# Side-chain preferences of a minibinder against a haloacid dehalogenase

An exposed glutamate, set on a helix close to a patch of leucine and phenylalanine side chains, marked the binding site on the haloacid dehalogenase from Candidatus Daviesbacteria. A 76-residue helical minibinder was mutated against this surface, and each design was compared with its parent, the best design up to that point. All structures and effects described here were predicted by computation, and no binding was measured.

Target: MKECLSSRARVFDFDDTLIGREVFTRVSGLVMGRIRPHRSPNLTITDISQLSLNHNRVDTPINSLIERISFEFHARRNVYPGVVGAFEKLVADGTDIYGNTGRSHKAHWVDMTEETLHRGRVAEYFRGVFYTPDGVRTAVSKAHALLGLAEQYEEVEFDDDDPRTARFIAKLFPNIKVNLIQHGSTGLLVSRSELDELPNLKRVAVFSGR

Starting binder: MAFRYKPKTKFGKENRENLARLISEYVGDPSAEEFQRFFSILYVTNLTPAQREIEKKFLQLLDKLEDKIEEEEEEE

The two are predicted to dock like this:
Amino acid sequence: MKECLSSRARVFDFDDTLIGREVFTRVSGLVMGRIRPHRSPNLTITDISQLSLNHNRVDTPINSLIERISFEFHARRNVYPGVVGAFEKLVADGTDIYGNTGRSHKAHWVDMTEETLHRGRVAEYFRGVFYTPDGVRTAVSKAHALLGLAEQYEEVEFDDDDPRTARFIAKLFPNIKVNLIQHGSTGLLVSRSELDELPNLKRVAVFSGR
Amino acid sequence: MAFRYKPKTKFGKENRENLARLISEYVGDPSAEEFQRFFSILYVTNLTPAQREIEKKFLQLLDKLEDKIEEEEEEE
């Protein structure tokens, strides 16, 4: 029997929200990347994540050279140091944690991403992770996943660093709290007046060095 | 009780209704039957080919919605 879901879900984008591109994080990722962690038994993607976008799992990439370069670049990125502490507080508060990433649903992207989460000691906190099928735009994939989660929870909160995605989600789902995550100066991409029109959308400044 | 693709919470119902309103406003009305089909497949673990076509149409509709919202924002 599946365990009951809590009443609240917190949903996180990965790149530039939980997983960094900063030089400090990059150097740390290179060191950690040389030691491959023992792969825990895989987290079973929840029924919710499998229900949404399950059928584009393909091992054969079309742009193998370009995709390979991108893959190697992403494989060296790491979870920001402060994420573990934040997740511990969320679990203590009774909140289910999900990922909702623009990263591909291809098996090698999923495996690499899980390794990154294990290396950052956050993998066990996730109840599920939604990945983006090839051919689907990231914001659309994320909205589709959030719609499914909203059917199962009494409260959903979503964190993303991309102002366009955050605004789209906030407009579609006025009762989902959307946090636009800013590491430094990314707030220059979305005007203040656009953000002020959506009461459920807020900027959240995060000190990524901690 | 037969499994049905109805929202389990007031929260889910409000989100479904707002999405329907936005699609009608920016893109145009799908039929009520088509809308029900979009939501009925959210929980299906293994989509049939027909269900995959429904999911594709839903994602395309969300694509159009994103485009229309961005067009309106750029005009202002």

## The first and third helices

The first design was E55Q+I69K, in the binder's third helix. E55 had only grazed target S52, L53 and H144, whereas I69 rested against target F168 and K171. The variant was likely a far poorer binder than the parent. No reliable pose emerged. A lysine between an aromatic ring and another lysine seemed the likelier cause, although neither mutation was tested alone.

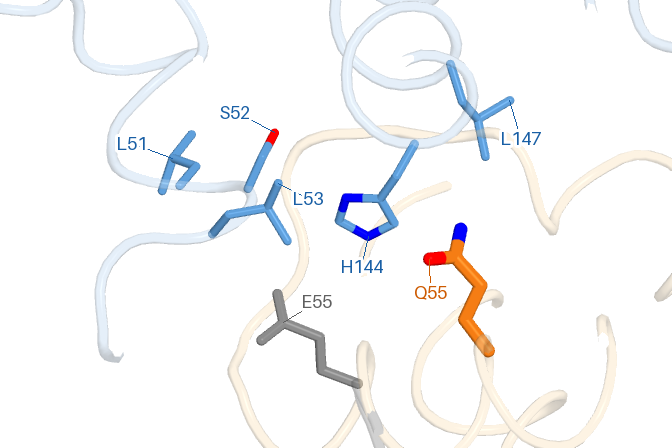
E55Q overlaid on the parent's pose near target S52, L53 and H144, with the old side chain gray, the new one orange and target residues blue. Each close-up shows one of several predicted models, with close polar atoms joined by dashes; the text goes by what most predictions agree on, which may be fewer bonds.

F11L altered a first-helix residue lodged among target A150, E154, E155, V156, N175 and I176. Predicted affinity improved, and this design became the parent. Leucine kept the same packing partners, although the binder lost hydrogen bonds to target N175 and Y153. The hollow apparently suited a smaller, branched hydrophobic group better than a ring.

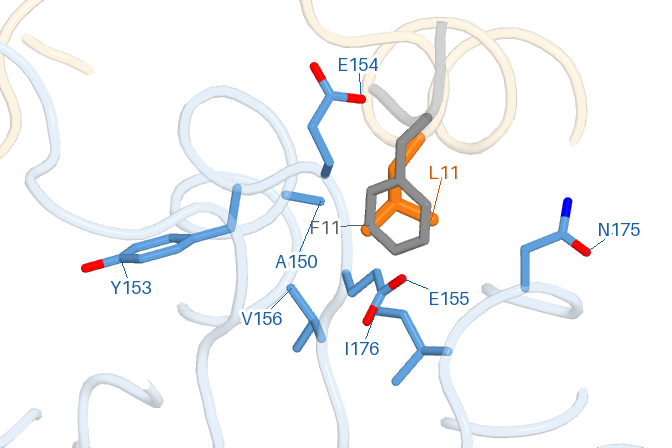
F11L among target A150, E154, V156, N175 and I176.

R16E reversed the charge of a binder residue that formed a salt bridge with the exposed glutamate, target E151. The computed effect on binding was strongly unfavorable. The complex could not be modelled with confidence, plausibly because an attraction had become a repulsion between carboxylates.

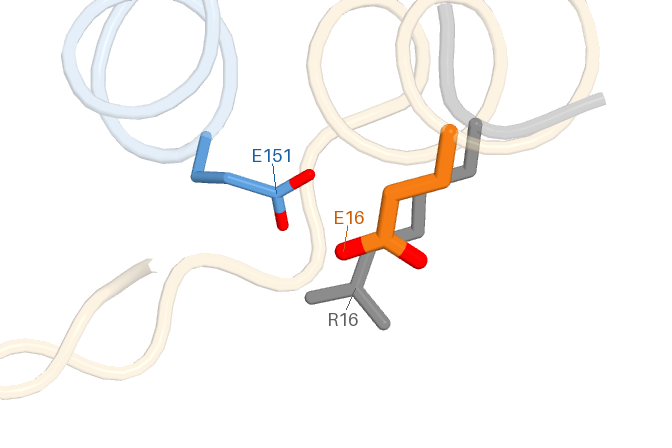
R16E overlaid on the parent's pose beside target E151.

## The second helix and its neighbors

In G12F+L42N, the binder's G12 had made a backbone hydrogen bond with target A150, and second-helix L42 had covered target H144 and L147. The variant was predicted to engage the target much less strongly than the parent. F12 pressed against target L147, A150 and E151, N42 made little contact, and the binder's R16 salt bridge disappeared. Crowding at position 12, lost hydrophobic cover at 42, or both could have been responsible.

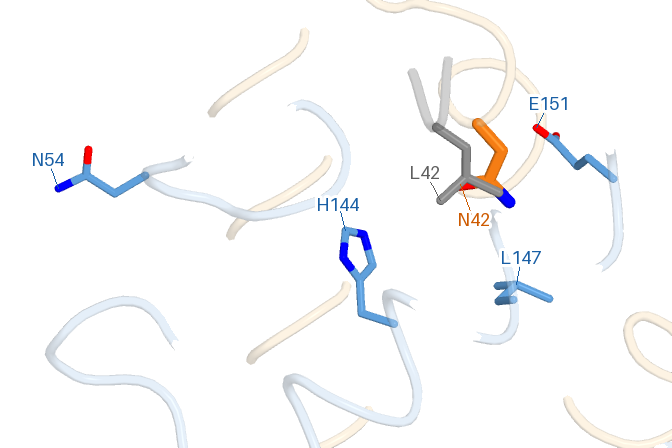
L42N near target H144, L147 and E151.

R4V+K6F changed the binder's N-terminal loop, where R4 had no lasting contact and K6 lay against target Q152, hydrogen-bonding to its backbone. Binding was expected to stay level, and the parent was retained. Neither new residue settled on the target, suggesting that the K6 contact was dispensable.

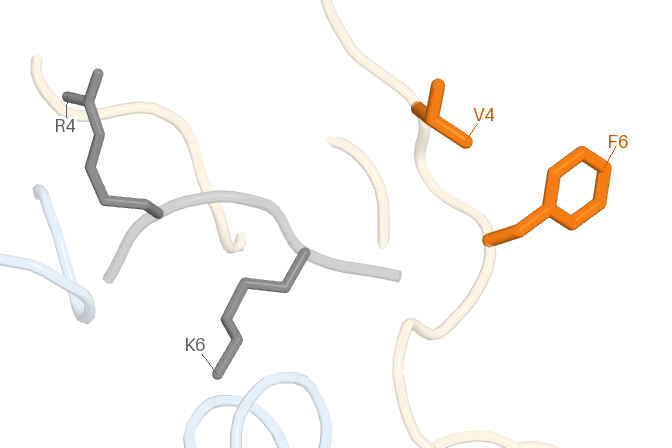
R4V and K6F, with the old binder overlaid on the new pose and no target residue close enough to draw.

F3Y+L42E replaced the binder's F3, which brushed target Q152, and its L42, which lay on target H144 and L147. This was likely a poorer binder than the parent. Neither replacement held a steady contact. Since F3 had been marginal, the loss of leucine was the more plausible cause, consistent with the earlier polar substitution there.

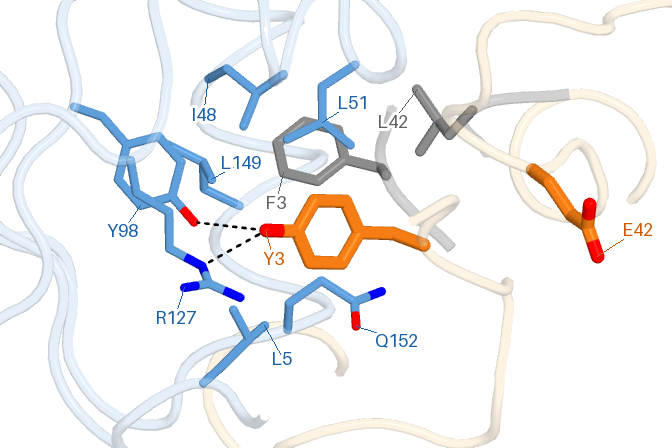
F3Y and L42E, with target residues including L51, L149 and Q152.

## Around target E151 and F173

N15E+Y43F involved the binder's N15, which leaned on target F173, and Y43, which lay over target E151 and Q152 from the loop after the second helix. Predicted affinity was severely compromised. No dependable pose was found. A carboxylate beside the target's aromatic ring may have been costly, but the missing hydroxyl could not be excluded as a cause.

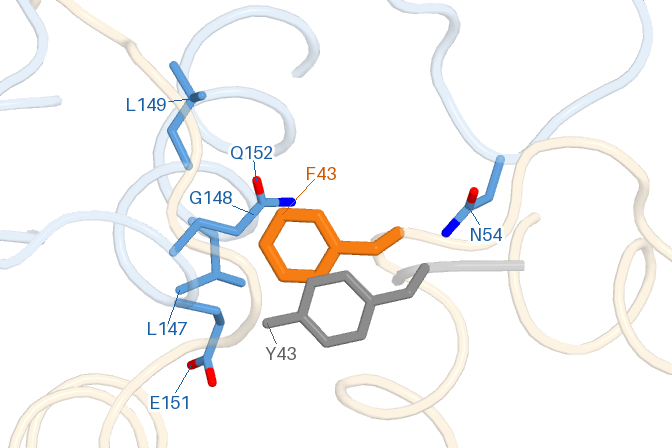
Y43F overlaid on the parent's pose near target G148, E151 and Q152.

L11K+N15R placed positive charges at the binder's L11, in the hollow by target V156 and I176, and at N15, against target F173. The prediction was strongly unfavorable. Again the binder found no convincing placement. Burying lysine would be costly, and position 15 may have tolerated neither charge, though these effects were not separated.

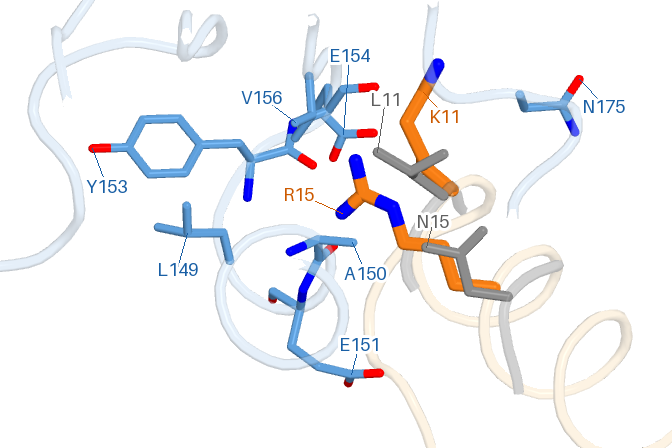
L11K and N15R overlaid on the parent's pose near target A150, E154, V156 and N175.

## The outer edges of the interface

A2E changed an N-terminal binder residue with no persistent target contact. The variant was modelled as binding about as strongly as the parent and was not kept. The glutamate also stayed clear of the target, which probably explained the indifference.

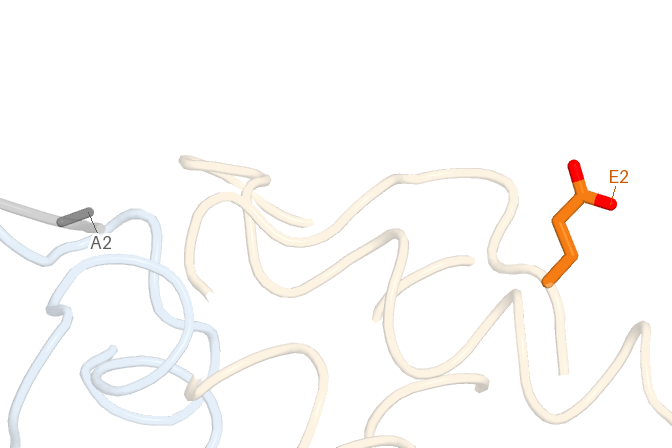
A2E, with the old binder overlaid on the new pose and no target residue within drawing range.

E14Q+D63S removed acidic side chains from the binder's first and third helices. E14 had hydrogen-bonded to target N175, and D63 had held target R137 through a salt bridge and a backbone hydrogen bond. Binding was expected to increase, and both mutations were carried forward. Q14 kept its hydrogen bond and also packed against N175, while S63 retained the backbone bond. The salt bridge was perhaps expendable because the binder's E66 and D67 also paired with R137.

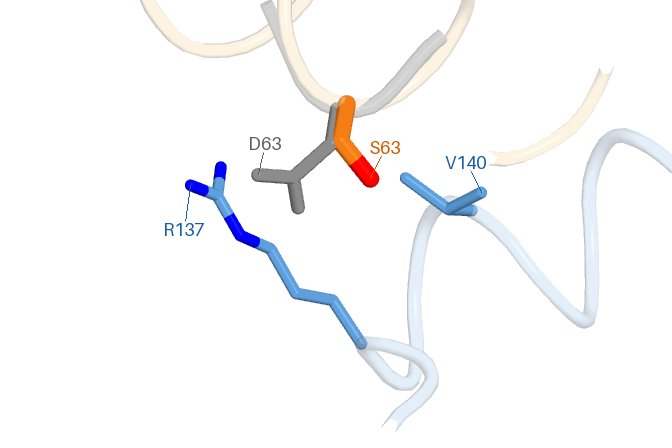
D63S beside target R137 and V140.

R16Q+S63D exchanged the binder arginine paired with target E151 and restored the aspartate facing target R137. The variant was likely on par with the parent, which remained in place. Q16 hydrogen-bonded to E151, and D63 recovered its salt bridge. Position 16 thus appeared to accept a neutral donor where it had rejected an acid, although the mutations may have offset each other.

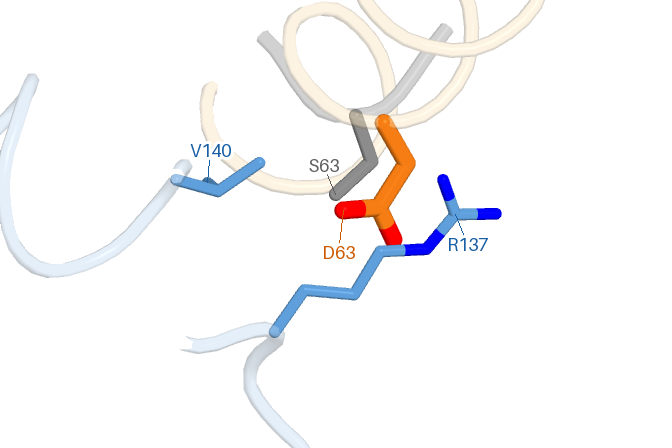
S63D beside target R137 and V140.

## The target helix from H144 to Q152

F39Y added a hydroxyl to a second-helix ring resting on target L147. Predicted affinity was essentially unaltered, and the mutation was not adopted. Tyrosine kept that contact and reached target E151, while the binder's Y5 lost its hold on E151, possibly an even exchange.

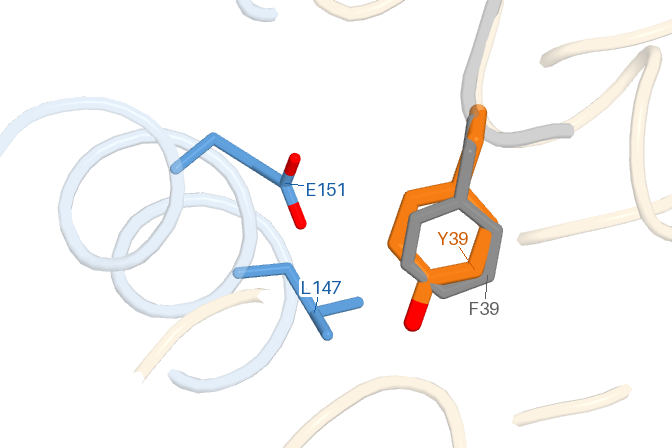
F39Y near target L147 and E151.

G12A+Y43L replaced the binder glycine bonded to the backbone of target A150, and the tyrosine that covered target E151 and Q152 and hydrogen-bonded to the E151 backbone. The computed effect was favorable, making this the new parent. A12 packed on A150 and E151, and L43 on target G148 and E151. A methyl group may have fitted where phenylalanine had been too bulky, and alanine generally stabilizes helices, but the gain could not be assigned to either mutation.

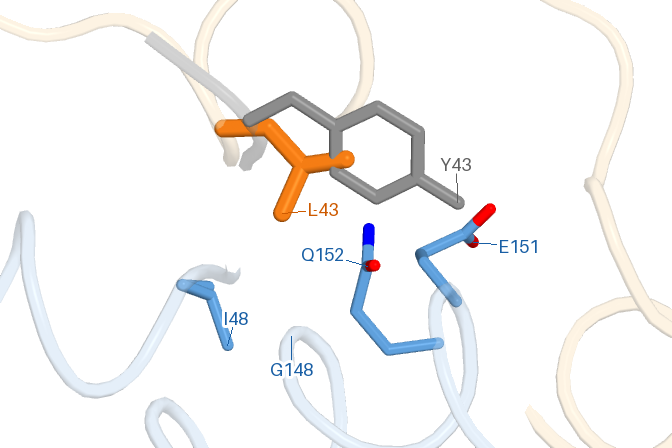
Y43L near target G148, E151 and Q152.

F39Y+F58Y added hydroxyls to the binder's F39, on target L147, and third-helix F58, on target H144 and L147. The variant was predicted to bind less strongly than the parent. Y58 kept its partners, but Y39 made only glancing contact, and the binder's L19 parted from target L172. Because F39Y had been neutral in an earlier parent, the hydroxyl at 58 was the likelier burden on this hydrophobic patch.

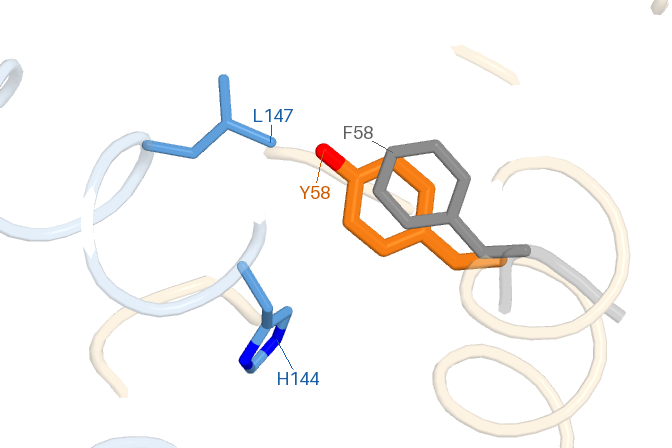
F58Y against target H144 and L147.

## Polar contacts along the rim

In T9N+N18D, the binder's T9 had hydrogen-bonded to the backbone of target A150 and packed on E151 and E154. N18 had bonded to the backbone of target K171 and L172 and rested on P174. Binding was expected to decrease. N9 lost steady contact, and D18 only skimmed P174. Aspartate lacks the amide that donates hydrogen bonds to backbone carbonyls, which may explain part of the loss.

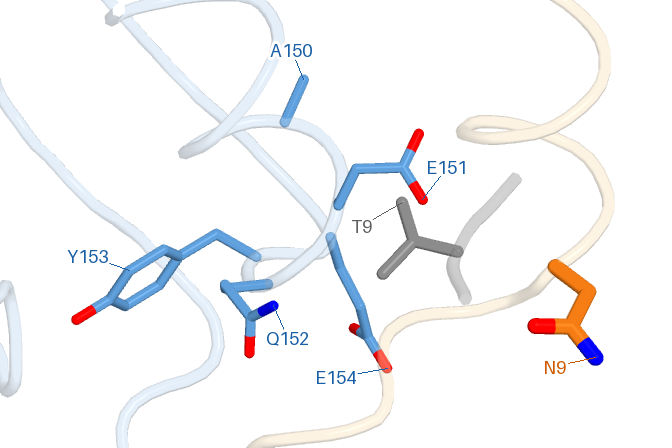
T9N near target A150, E151 and E154.

L43V+E66Q shortened the binder leucine on target G148 and E151 and neutralized the glutamate that paired with target R137 and lay on F168. The variant was likely on par with the parent and was not kept. V43 still touched E151, while Q66 hydrogen-bonded to R137 and stayed on F168. These similar contacts probably sufficed, even though the binder's R16 salt bridge was lost.

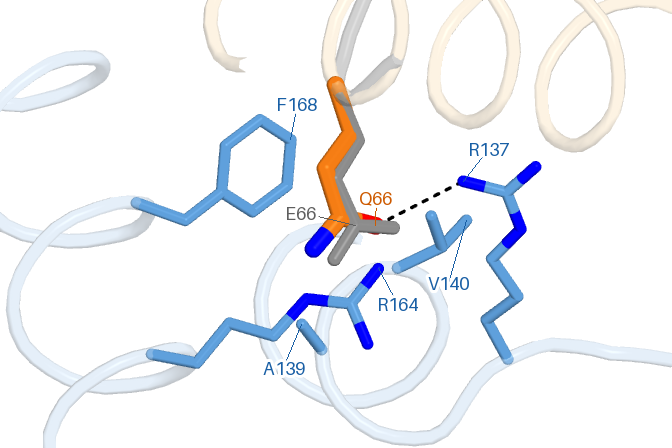
E66Q near target R137, V140 and F168.

## What the target favored

The best design combined F11L, G12A, E14Q, Y43L and D63S. It had a confidently modelled interface and was predicted to bind far better than the starting binder.

Final binder: MAFRYKPKTKLAKQNRENLARLISEYVGDPSAEEFQRFFSILLVTNLTPAQREIEKKFLQLLSKLEDKIEEEEEEE

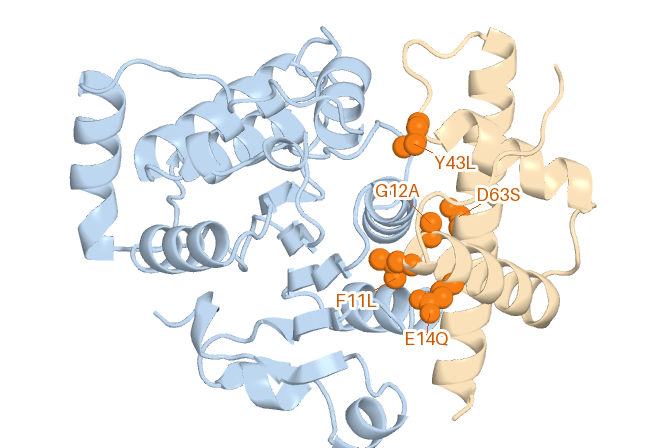
The final complex, with the target pale blue, the binder pale orange and side chains differing from the start shown as orange spheres.

The predictions favored a hydrophobic center, with binder L11 in the hollow by target V156 and I176, and L42 and F58 on target H144 and L147. They also favored keeping I69 against target F168, a small alanine at binder position 12 and an aliphatic residue at 43. Apart from L11, these preferences rested on paired mutations.

At the rim, the models preferred the binder's T9 and N18 for bonding to the target backbone, a neutral N15, and arginine or glutamine at 16 facing target E151. Neutral residues served at binder positions 14, 63 and 66, and positions 2, 4 and 6 tolerated change. The predictions argued against an acid at 16 and, more tentatively, against charges at 11, 15, 18 or 69, bulk at 12, polar side chains at 42 and a hydroxyl at 58.